Engineer: The target is the double-stranded RNA-binding domain of Arabidopsis thaliana Ribonuclease 3-like protein 2: HAKTKLNEICLKKKWPKPIYSVEEDRSSVQGKRFVCSAKIKITEEKTLYMKGDEQSKIKKAESSSAYHMIRALRK

The starting binder is an antibody Fv: VH: QVQLVESGGGVVQPGRSLRLSCAASGFTFSSYTMHWVRQTTGKGLEWVAIIGSDGSQKYYADSVKGRLTISRDNSKNTLYLQMNSLRVEDTALYYCARDLYGKGFIPDPFDIWGQGTMVTVSS VL: DIQMTQSPSTLSASVGDRVTITCRASQSVLSYLAWYQQKPGKAPNLLIYKASNLQSGVPSRFSGSGSGTEFTLTISSLQPDDFATYYCQQYLSQYTFGQGTRVEIK

Modelled complex:
Amino acid sequence: HAKTKLNEICLKKKWPKPIYSVEEDRSSVQGKRFVCSAKIKITEEKTLYMKGDEQSKIKKAESSSAYHMIRALRK
Amino acid sequence: QVQLVESGGGVVQPGRSLRLSCAASGFTFSSYTMHWVRQTTGKGLEWVAIIGSDGSQKYYADSVKGRLTISRDNSKNTLYLQMNSLRVEDTALYYCARDLYGKGFIPDPFDIWGQGTMVTVSS
Amino acid sequence: DIQMTQSPSTLSASVGDRVTITCRASQSVLSYLAWYQQKPGKAPNLLIYKASNLQSGVPSRFSGSGSGTEFTLTISSLQPDDFATYYCQQYLSQYTFGQGTRVEIK
């Protein structure tokens, strides 16, 4: 639900919807790992980005990056 | 040999402009996210700007927004930093640096650095 | 804005000593922490990424550990070539470097 909450925050703040970029970690032969970065455009000249935890699934990596972004925004 | 070589530094007065260049060789430049980083004895190392491999995504440190512009010309294997409205606090040794991962836009540490080009802003 | 603080600022040690440098983050950076070595007149050189992964070509006497807010760089047996300044860098969100730790050989 972190992605939904981050979208709601951006809506309230009149910011564009968050953008997610996903990267596969190919250094391990034991299984695929994914890292995602969430990006929020605050102004024309300011974008925040936040990585999340490594995850075994893309959707979980996206949710993790959203979770950490929400925590950073509350500070 | 993988190499980055900066140029274009110099001594300028406050309010003036400079354009820094970084020539890349020995790797597929168009596949890598690139950075500018600056260094002073007072503030140490400070990240300045990032540009994605195709040039479409750019982000800046708060301290330089609106004054410095990162760009690249992949046909010339060259990274640029346009520096406008320069201030005394912009005085630093400027490095270009290659992102470790390369492809995609998920920022990583810097595995290749140039030697730096010195920018001095003084009256 | 994530602040990175290194300790100590300067360290004197003898060849063969075990050297430990600490880096603290003002908030969790997960494991997105890198270490660089910089010798006088040279650009920084990447030693370690993702807290503990040794960059290719870096001697095995270097190691990194930690997660969250506290990280260490260890040199198991200091060599003359290791005289340098060491910087940590968070790359969880934007980039922030520590102020550096200068290692002097006694």

Where do they meet?

Analyst: Mainly along the target's strands, at Ser21 to Glu23, Val35 to Lys39 and Lys46 to Lys51, with adjoining loops and the helix bearing His68. Binder residues carry H: or L: for the heavy or light chain, and target residues have no prefix. Numbering is sequential along each chain. The structures are computed, so every effect on binding is a prediction rather than a measurement.

Engineer: Call the best design so far the parent, and compare each mutant with it. What does H:p.Tyr59Gln do?

Analyst: H:Tyr59, in CDR-H2, rests against Thr47. The substitution is expected to make little difference, so the parent stays. Glutamine only grazes Lys39 and Tyr49, while the H:Tyr101 contact with Glu23 and the L:Gln27 hydrogen bond to Lys75 disappear. These contacts seem to contribute little.

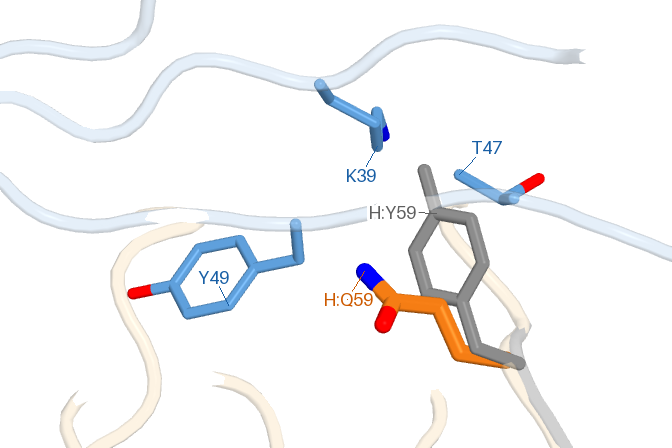
H:p.Tyr59Gln near Lys39, Thr47 and Tyr49, with the old side chain gray, the new one orange and target residues blue. These views use one predicted model apiece and draw its polar contacts as dashes; some don't hold up in repeat predictions, and the text doesn't count them.

Engineer: What about L:p.Leu30His?

Analyst: L:Leu30, in CDR-L1, lies against Gly52, Asp53 and His68. Histidine is expected to hurt and is not kept. Its placement is uncertain, so contacts cannot explain the result, though a polar ring may fit this patch less well than leucine.

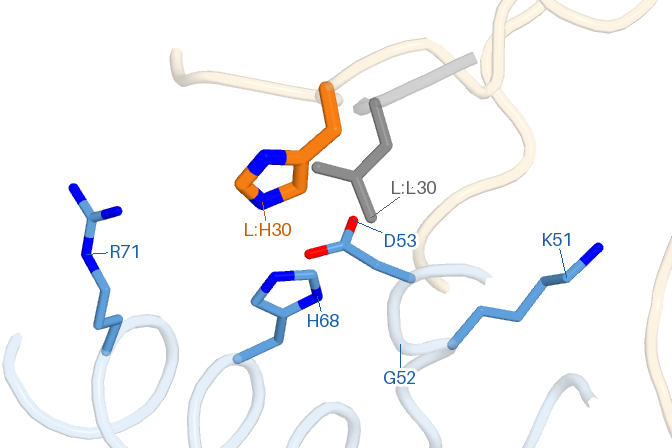
L:p.Leu30His with Gly52, Asp53 and His68.

Engineer: And H:p.Tyr101Phe, in CDR-H3?

Analyst: The tyrosine leans on Glu23. Removing its hydroxyl leaves predicted binding about level, and the parent stands. Phenylalanine meets Arg26 and Ser27 instead, which suggests the hydroxyl is dispensable.

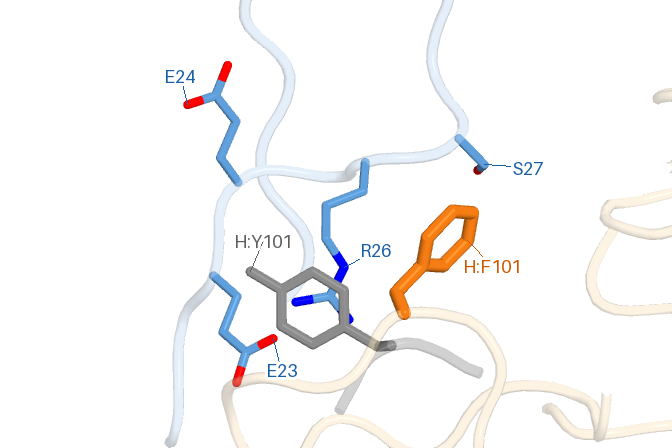
H:p.Tyr101Phe beside Glu23, Arg26 and Ser27.

Engineer: How does L:p.Gln94Pro fare?

Analyst: L:Gln94, in CDR-L3, hydrogen-bonds to the Thr47 backbone, lies against Tyr49 and bonds to that residue through its own backbone. This mutant is expected to hurt and is dropped. Proline holds no lasting target contact, and H:Tyr101 leaves Glu23, although H:Tyr59 gains a bond to the Thr47 backbone. Proline is rigid and lacks an amide hydrogen, which probably spoils pairing with the target strand.

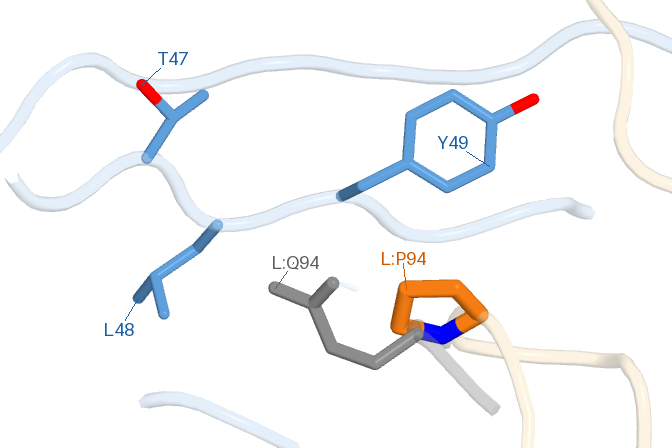
L:p.Gln94Pro alongside Thr47, Leu48 and Tyr49.

Engineer: What happens with H:p.Asp108Asn?

Analyst: H:Asp108, in CDR-H3, forms a salt bridge with Lys51. The neutral amide is expected to help, and this mutant becomes the parent. Asparagine hydrogen-bonds to both Glu23 and Lys51, while H:Tyr101 eases off Glu23. Aspartate may have paid for its salt bridge by sitting near the negative Glu23, a repulsion that asparagine avoids.

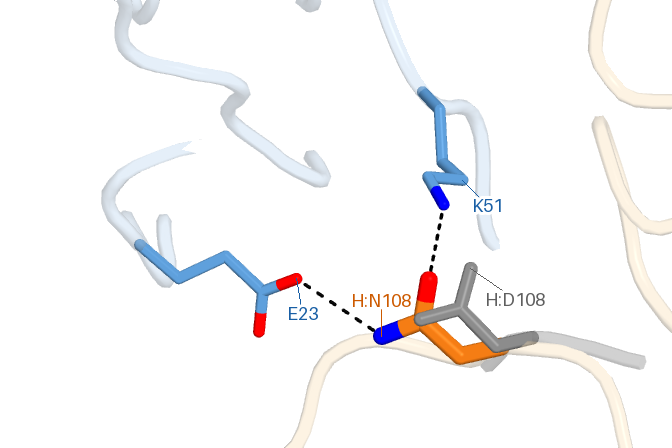
H:p.Asp108Asn with Glu23 and Lys51.

Engineer: What about H:p.Phe105Gln/H:p.Ile106Leu, in the same loop?

Analyst: In this parent, H:Phe105 touches Lys39, and H:Ile106 nestles among Ser21, Val22, Glu23, Cys36, Ser37 and Lys51. Together the substitutions are expected to hurt, so neither is kept. Both new residues bond to Glu23 through their backbones. Leucine gains Val35 but loses Val22, Ser37 and Lys51; H:Tyr59 also leaves Tyr49, and H:Asn108 loses its Glu23 bond. Either the missing ring or the altered branching could be responsible.

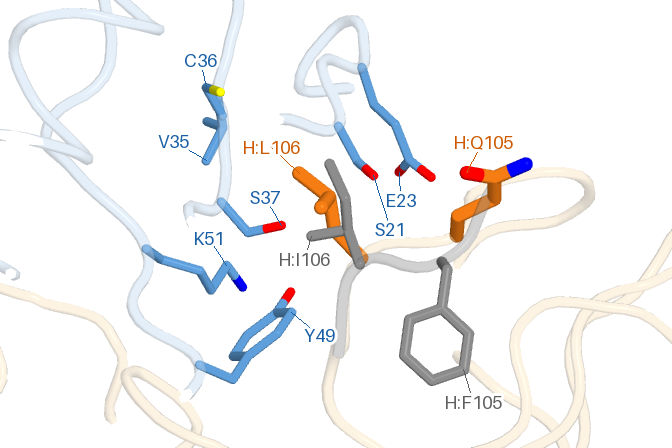
H:p.Phe105Gln/H:p.Ile106Leu among Ser21, Glu23, Val35, Cys36 and Lys51.

Engineer: And H:p.Phe105Asn/L:p.Tyr91Leu?

Analyst: H:Phe105 again starts against Lys39, while L:Tyr91 of CDR-L3 just brushes Lys51. The pair is expected to hurt, and the parent remains. Backbone hydrogen bonds link H:Asn105 to Glu23 and L:Leu91 to Lys51. H:Pro107 also settles against Lys51 and L:Lys50 bonds to Ser27, but H:Gln57 loses its bond to Lys39 and H:Tyr59 leaves Thr47. The new bonds apparently cannot offset the losses, though the blame cannot be divided between the substitutions.

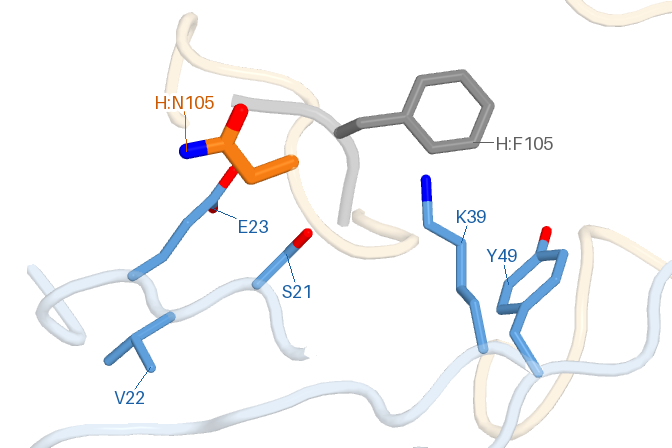
H:p.Phe105Asn near Ser21, Glu23, Lys39 and Tyr49.

Engineer: What does L:p.Tyr49Thr do?

Analyst: The framework residue L:Tyr49 only skims the target's Ser27. No real change is expected, and tyrosine stays. Threonine has no consistent contact with the target, so there was probably little to lose here.

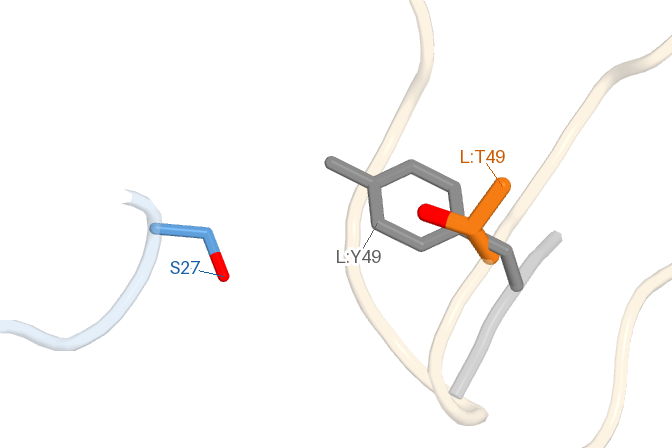
L:p.Tyr49Thr beside Ser27.

Engineer: How about H:p.Phe105Leu by itself?

Analyst: That replaces the ring next to Lys39 with a smaller hydrophobic group. It is expected to hurt and is set aside. Leucine scarcely reaches Glu23. H:Tyr101, H:Gly104 and H:Pro107 gain contacts, but H:Gln57 loses its Lys39 bond and L:Ser93 parts from Met50. Since both paired mutants lacking this phenylalanine also fall behind, the ring itself seems to matter.

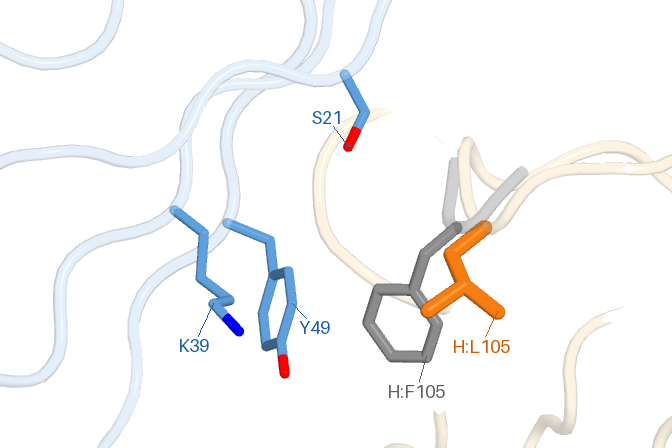
H:p.Phe105Leu with Ser21, Lys39 and Tyr49.

Engineer: What comes of H:p.Tyr101Leu?

Analyst: H:Tyr101 now makes only glancing contact with Glu23 and Ser27. The prediction is essentially unchanged, as is the parent. Leucine sits more closely against Glu23, apparently without adding anything useful.

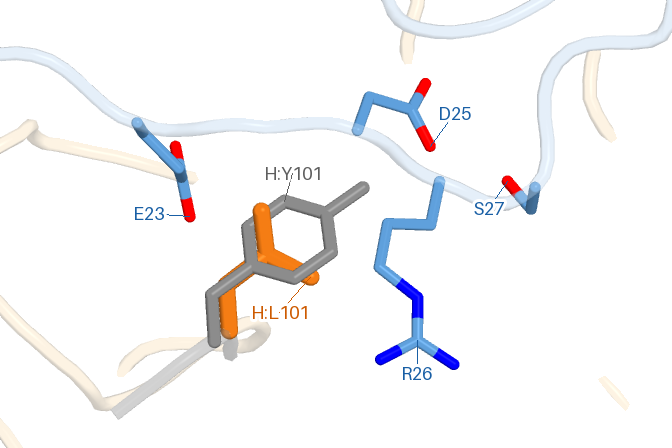
H:p.Tyr101Leu near Glu23, Asp25, Arg26 and Ser27.

Engineer: And L:p.Leu30Gln?

Analyst: The leucine still covers Gly52, Asp53 and His68. Glutamine is expected to hurt badly, so leucine stays. The new side chain merely brushes those residues and Lys51, and H:Ile106 loses touch with Lys51. Taken with histidine, this suggests the patch needs a snug nonpolar group.

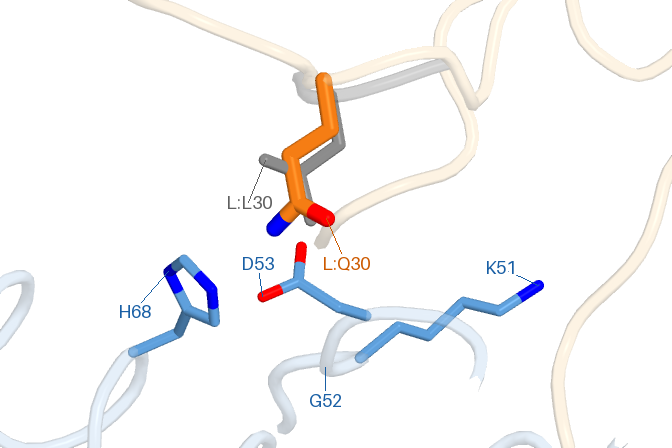
L:p.Leu30Gln with Lys51, Gly52, Asp53 and His68.

Engineer: What about L:p.Gln94Leu?

Analyst: In this parent, the glutamine bonds to the Thr47 backbone and rests on Tyr49. The substitution is expected to hurt and is not carried forward. Leucine keeps the Tyr49 contact, but its side chain cannot hydrogen-bond. H:Tyr59 comes away from Tyr49, while L:Tyr91 gains a backbone bond to Lys51. The cost may lie in the lost Thr47 bond or in leucine's branched shape.

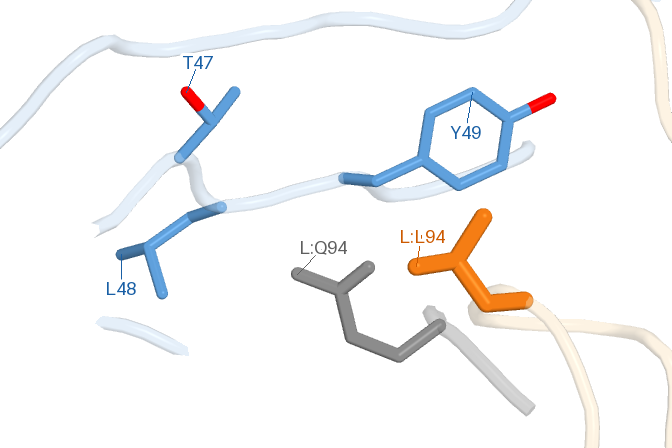
L:p.Gln94Leu beside Thr47, Leu48 and Tyr49.

Engineer: How does H:p.Tyr101Gln compare?

Analyst: It replaces the tyrosine that skims Glu23 and Ser27. The expected effect is neutral, and the parent holds. Glutamine lightly touches Glu23 and Glu24, and H:Gln57 loses its bond to Lys39. Aromatic, aliphatic and polar residues all fare alike, so this position looks peripheral.

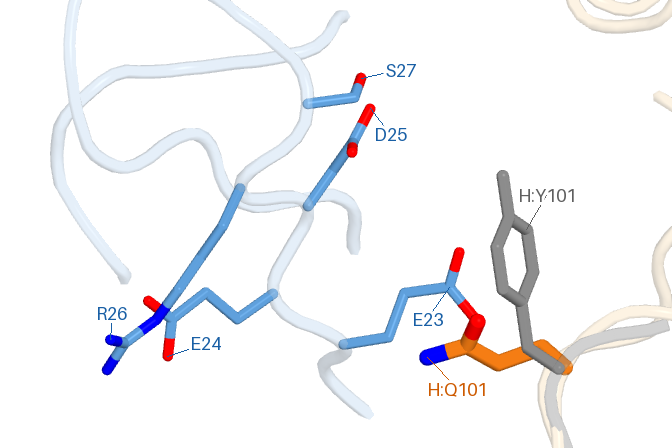
H:p.Tyr101Gln along the stretch from Glu23 to Ser27.

Engineer: What does L:p.Tyr32Asp do?

Analyst: L:Tyr32, in CDR-L1, lies along Lys51 and hydrogen-bonds to the Gly52 backbone. Aspartate is expected to hurt severely and is discarded. It cannot be placed reliably, so any explanation is tentative. It is probably too short to do either job, and its charge may be unwelcome near Asp53 and Glu54.

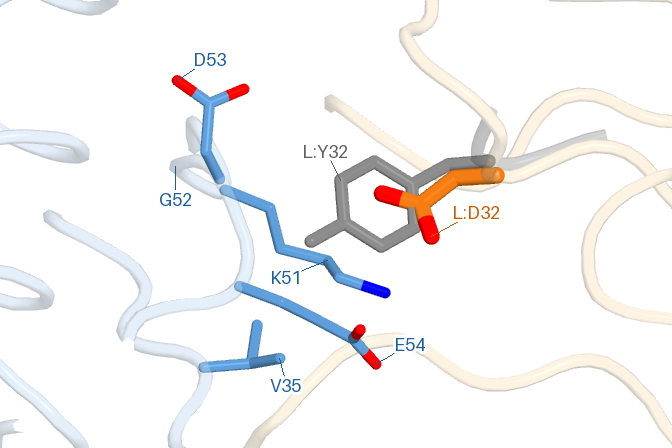
L:p.Tyr32Asp with Lys51, Gly52, Asp53 and Glu54.

Engineer: And L:p.Leu92Ala?

Analyst: L:Leu92, in CDR-L3, touches Met50 and Lys51 and shares a backbone-to-backbone hydrogen bond with Lys51. Trimming it is expected to help, giving a new parent that also retains H:Asn108. Alanine keeps the backbone bond, and H:Phe105 gains one to Glu23. However, H:Pro107 leaves Tyr49, H:Asn108 loses its Glu23 bond, and L:Ser93 leaves Met50. The contacts do not readily explain the gain; perhaps less bulk lets the loops settle better.

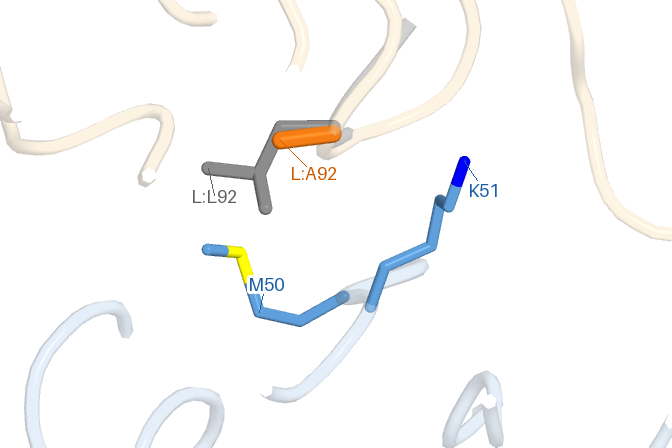
L:p.Leu92Ala next to Met50 and Lys51.

Engineer: What happens with H:p.Ile106Val?

Analyst: The isoleucine now spans Ser21 to Glu23, Val35 to Ser37 and Lys51, with a backbone bond to Glu23. Valine is expected neither to help nor to hurt, so isoleucine stays. Valine still meets Ser21 to Glu23 and Lys51. The Glu23 bonds from this residue and H:Phe105 disappear, while H:Asn108 regains its own. Reaching Val35 to Ser37 thus seems optional.

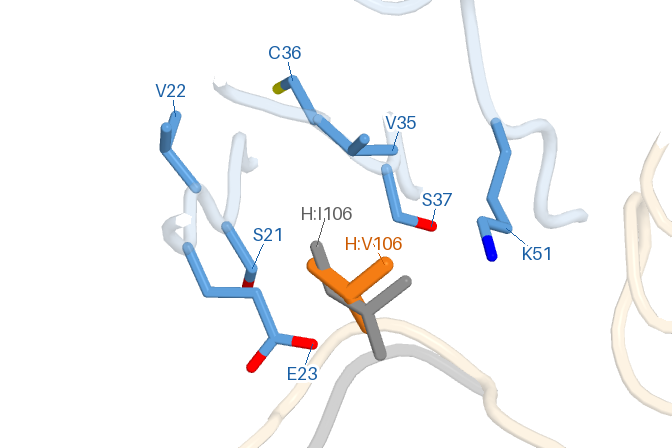
H:p.Ile106Val among Ser21 to Glu23, Val35 to Ser37 and Lys51.

Engineer: How about H:p.Pro107Phe/L:p.Gln94Met?

Analyst: H:Pro107, in CDR-H3, bonds to Lys51 through its backbone, and L:Gln94 now only rests on Tyr49, without its Thr47 bond. The pair is expected to help and becomes the parent. Phenylalanine keeps the Lys51 bond and joins methionine against Tyr49, while L:Asp1 gains a salt bridge to Lys46. Better burial of Tyr49 is a plausible reason. Unlike the earlier leucine, methionine is unbranched and has no Thr47 bond to forfeit, but neither substitution can be credited alone.

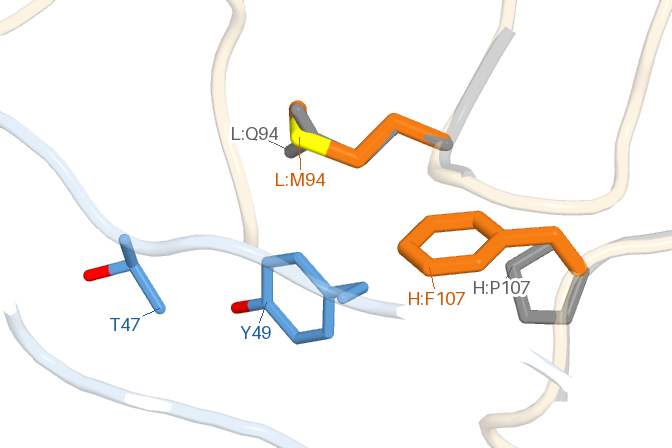
H:p.Pro107Phe/L:p.Gln94Met with Thr47 and Tyr49.

Engineer: Which design comes out best overall?

Analyst: The one carrying H:p.Pro107Phe/H:p.Asp108Asn/L:p.Leu92Ala/L:p.Gln94Met. It is predicted to bind far better than the starting design, and its interface is modelled with confidence: VH: QVQLVESGGGVVQPGRSLRLSCAASGFTFSSYTMHWVRQTTGKGLEWVAIIGSDGSQKYYADSVKGRLTISRDNSKNTLYLQMNSLRVEDTALYYCARDLYGKGFIFNPFDIWGQGTMVTVSS VL: DIQMTQSPSTLSASVGDRVTITCRASQSVLSYLAWYQQKPGKAPNLLIYKASNLQSGVPSRFSGSGSGTEFTLTISSLQPDDFATYYCQQYASMYTFGQGTRVEIK

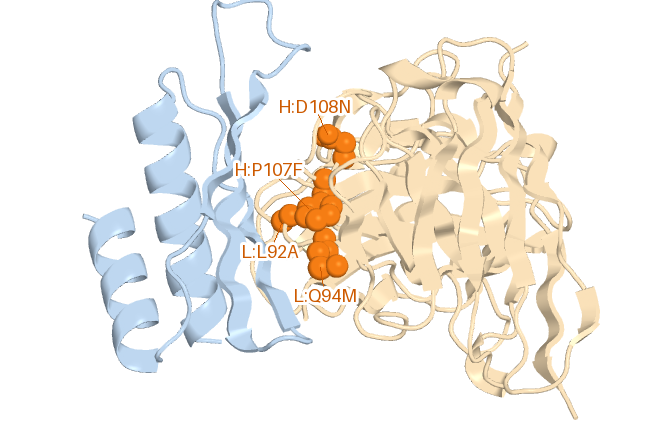
The whole final complex, with the target pale blue, the binder pale orange and side chains that differ from the start as orange spheres.

Engineer: So what does this target want from a binder?

Analyst: The predictions favor a binder that grips Tyr49 to Gly52 through hydrogen bonds involving the backbone: L:Ser93 to Tyr49, L:Ala92 and H:Phe107 to Lys51, and L:Tyr32 to Gly52. Around these, they favor nonpolar L:Leu30 against Gly52, Asp53 and His68, the L:Tyr32 ring along Lys51, and a small side chain at L:92. For covering Tyr49, they favor H:Phe107 and L:Met94 as a pair.

Near Ser21 to Glu23, they favor an aromatic residue at H:105, a beta-branched hydrophobic one at H:106 and a neutral amide at H:108, although the asparagine's hydrogen bonds do not persist in the final model. H:101 tolerates varied chemistry, and H:59 and L:49 each accept the one replacement tried.

They argue against polar residues at L:30, aspartate at L:32 or H:108, proline or leucine at L:94, and removing the ring at H:105. On this surface, the predictions appear to reward a close fit more than extra hydrogen bonds alone.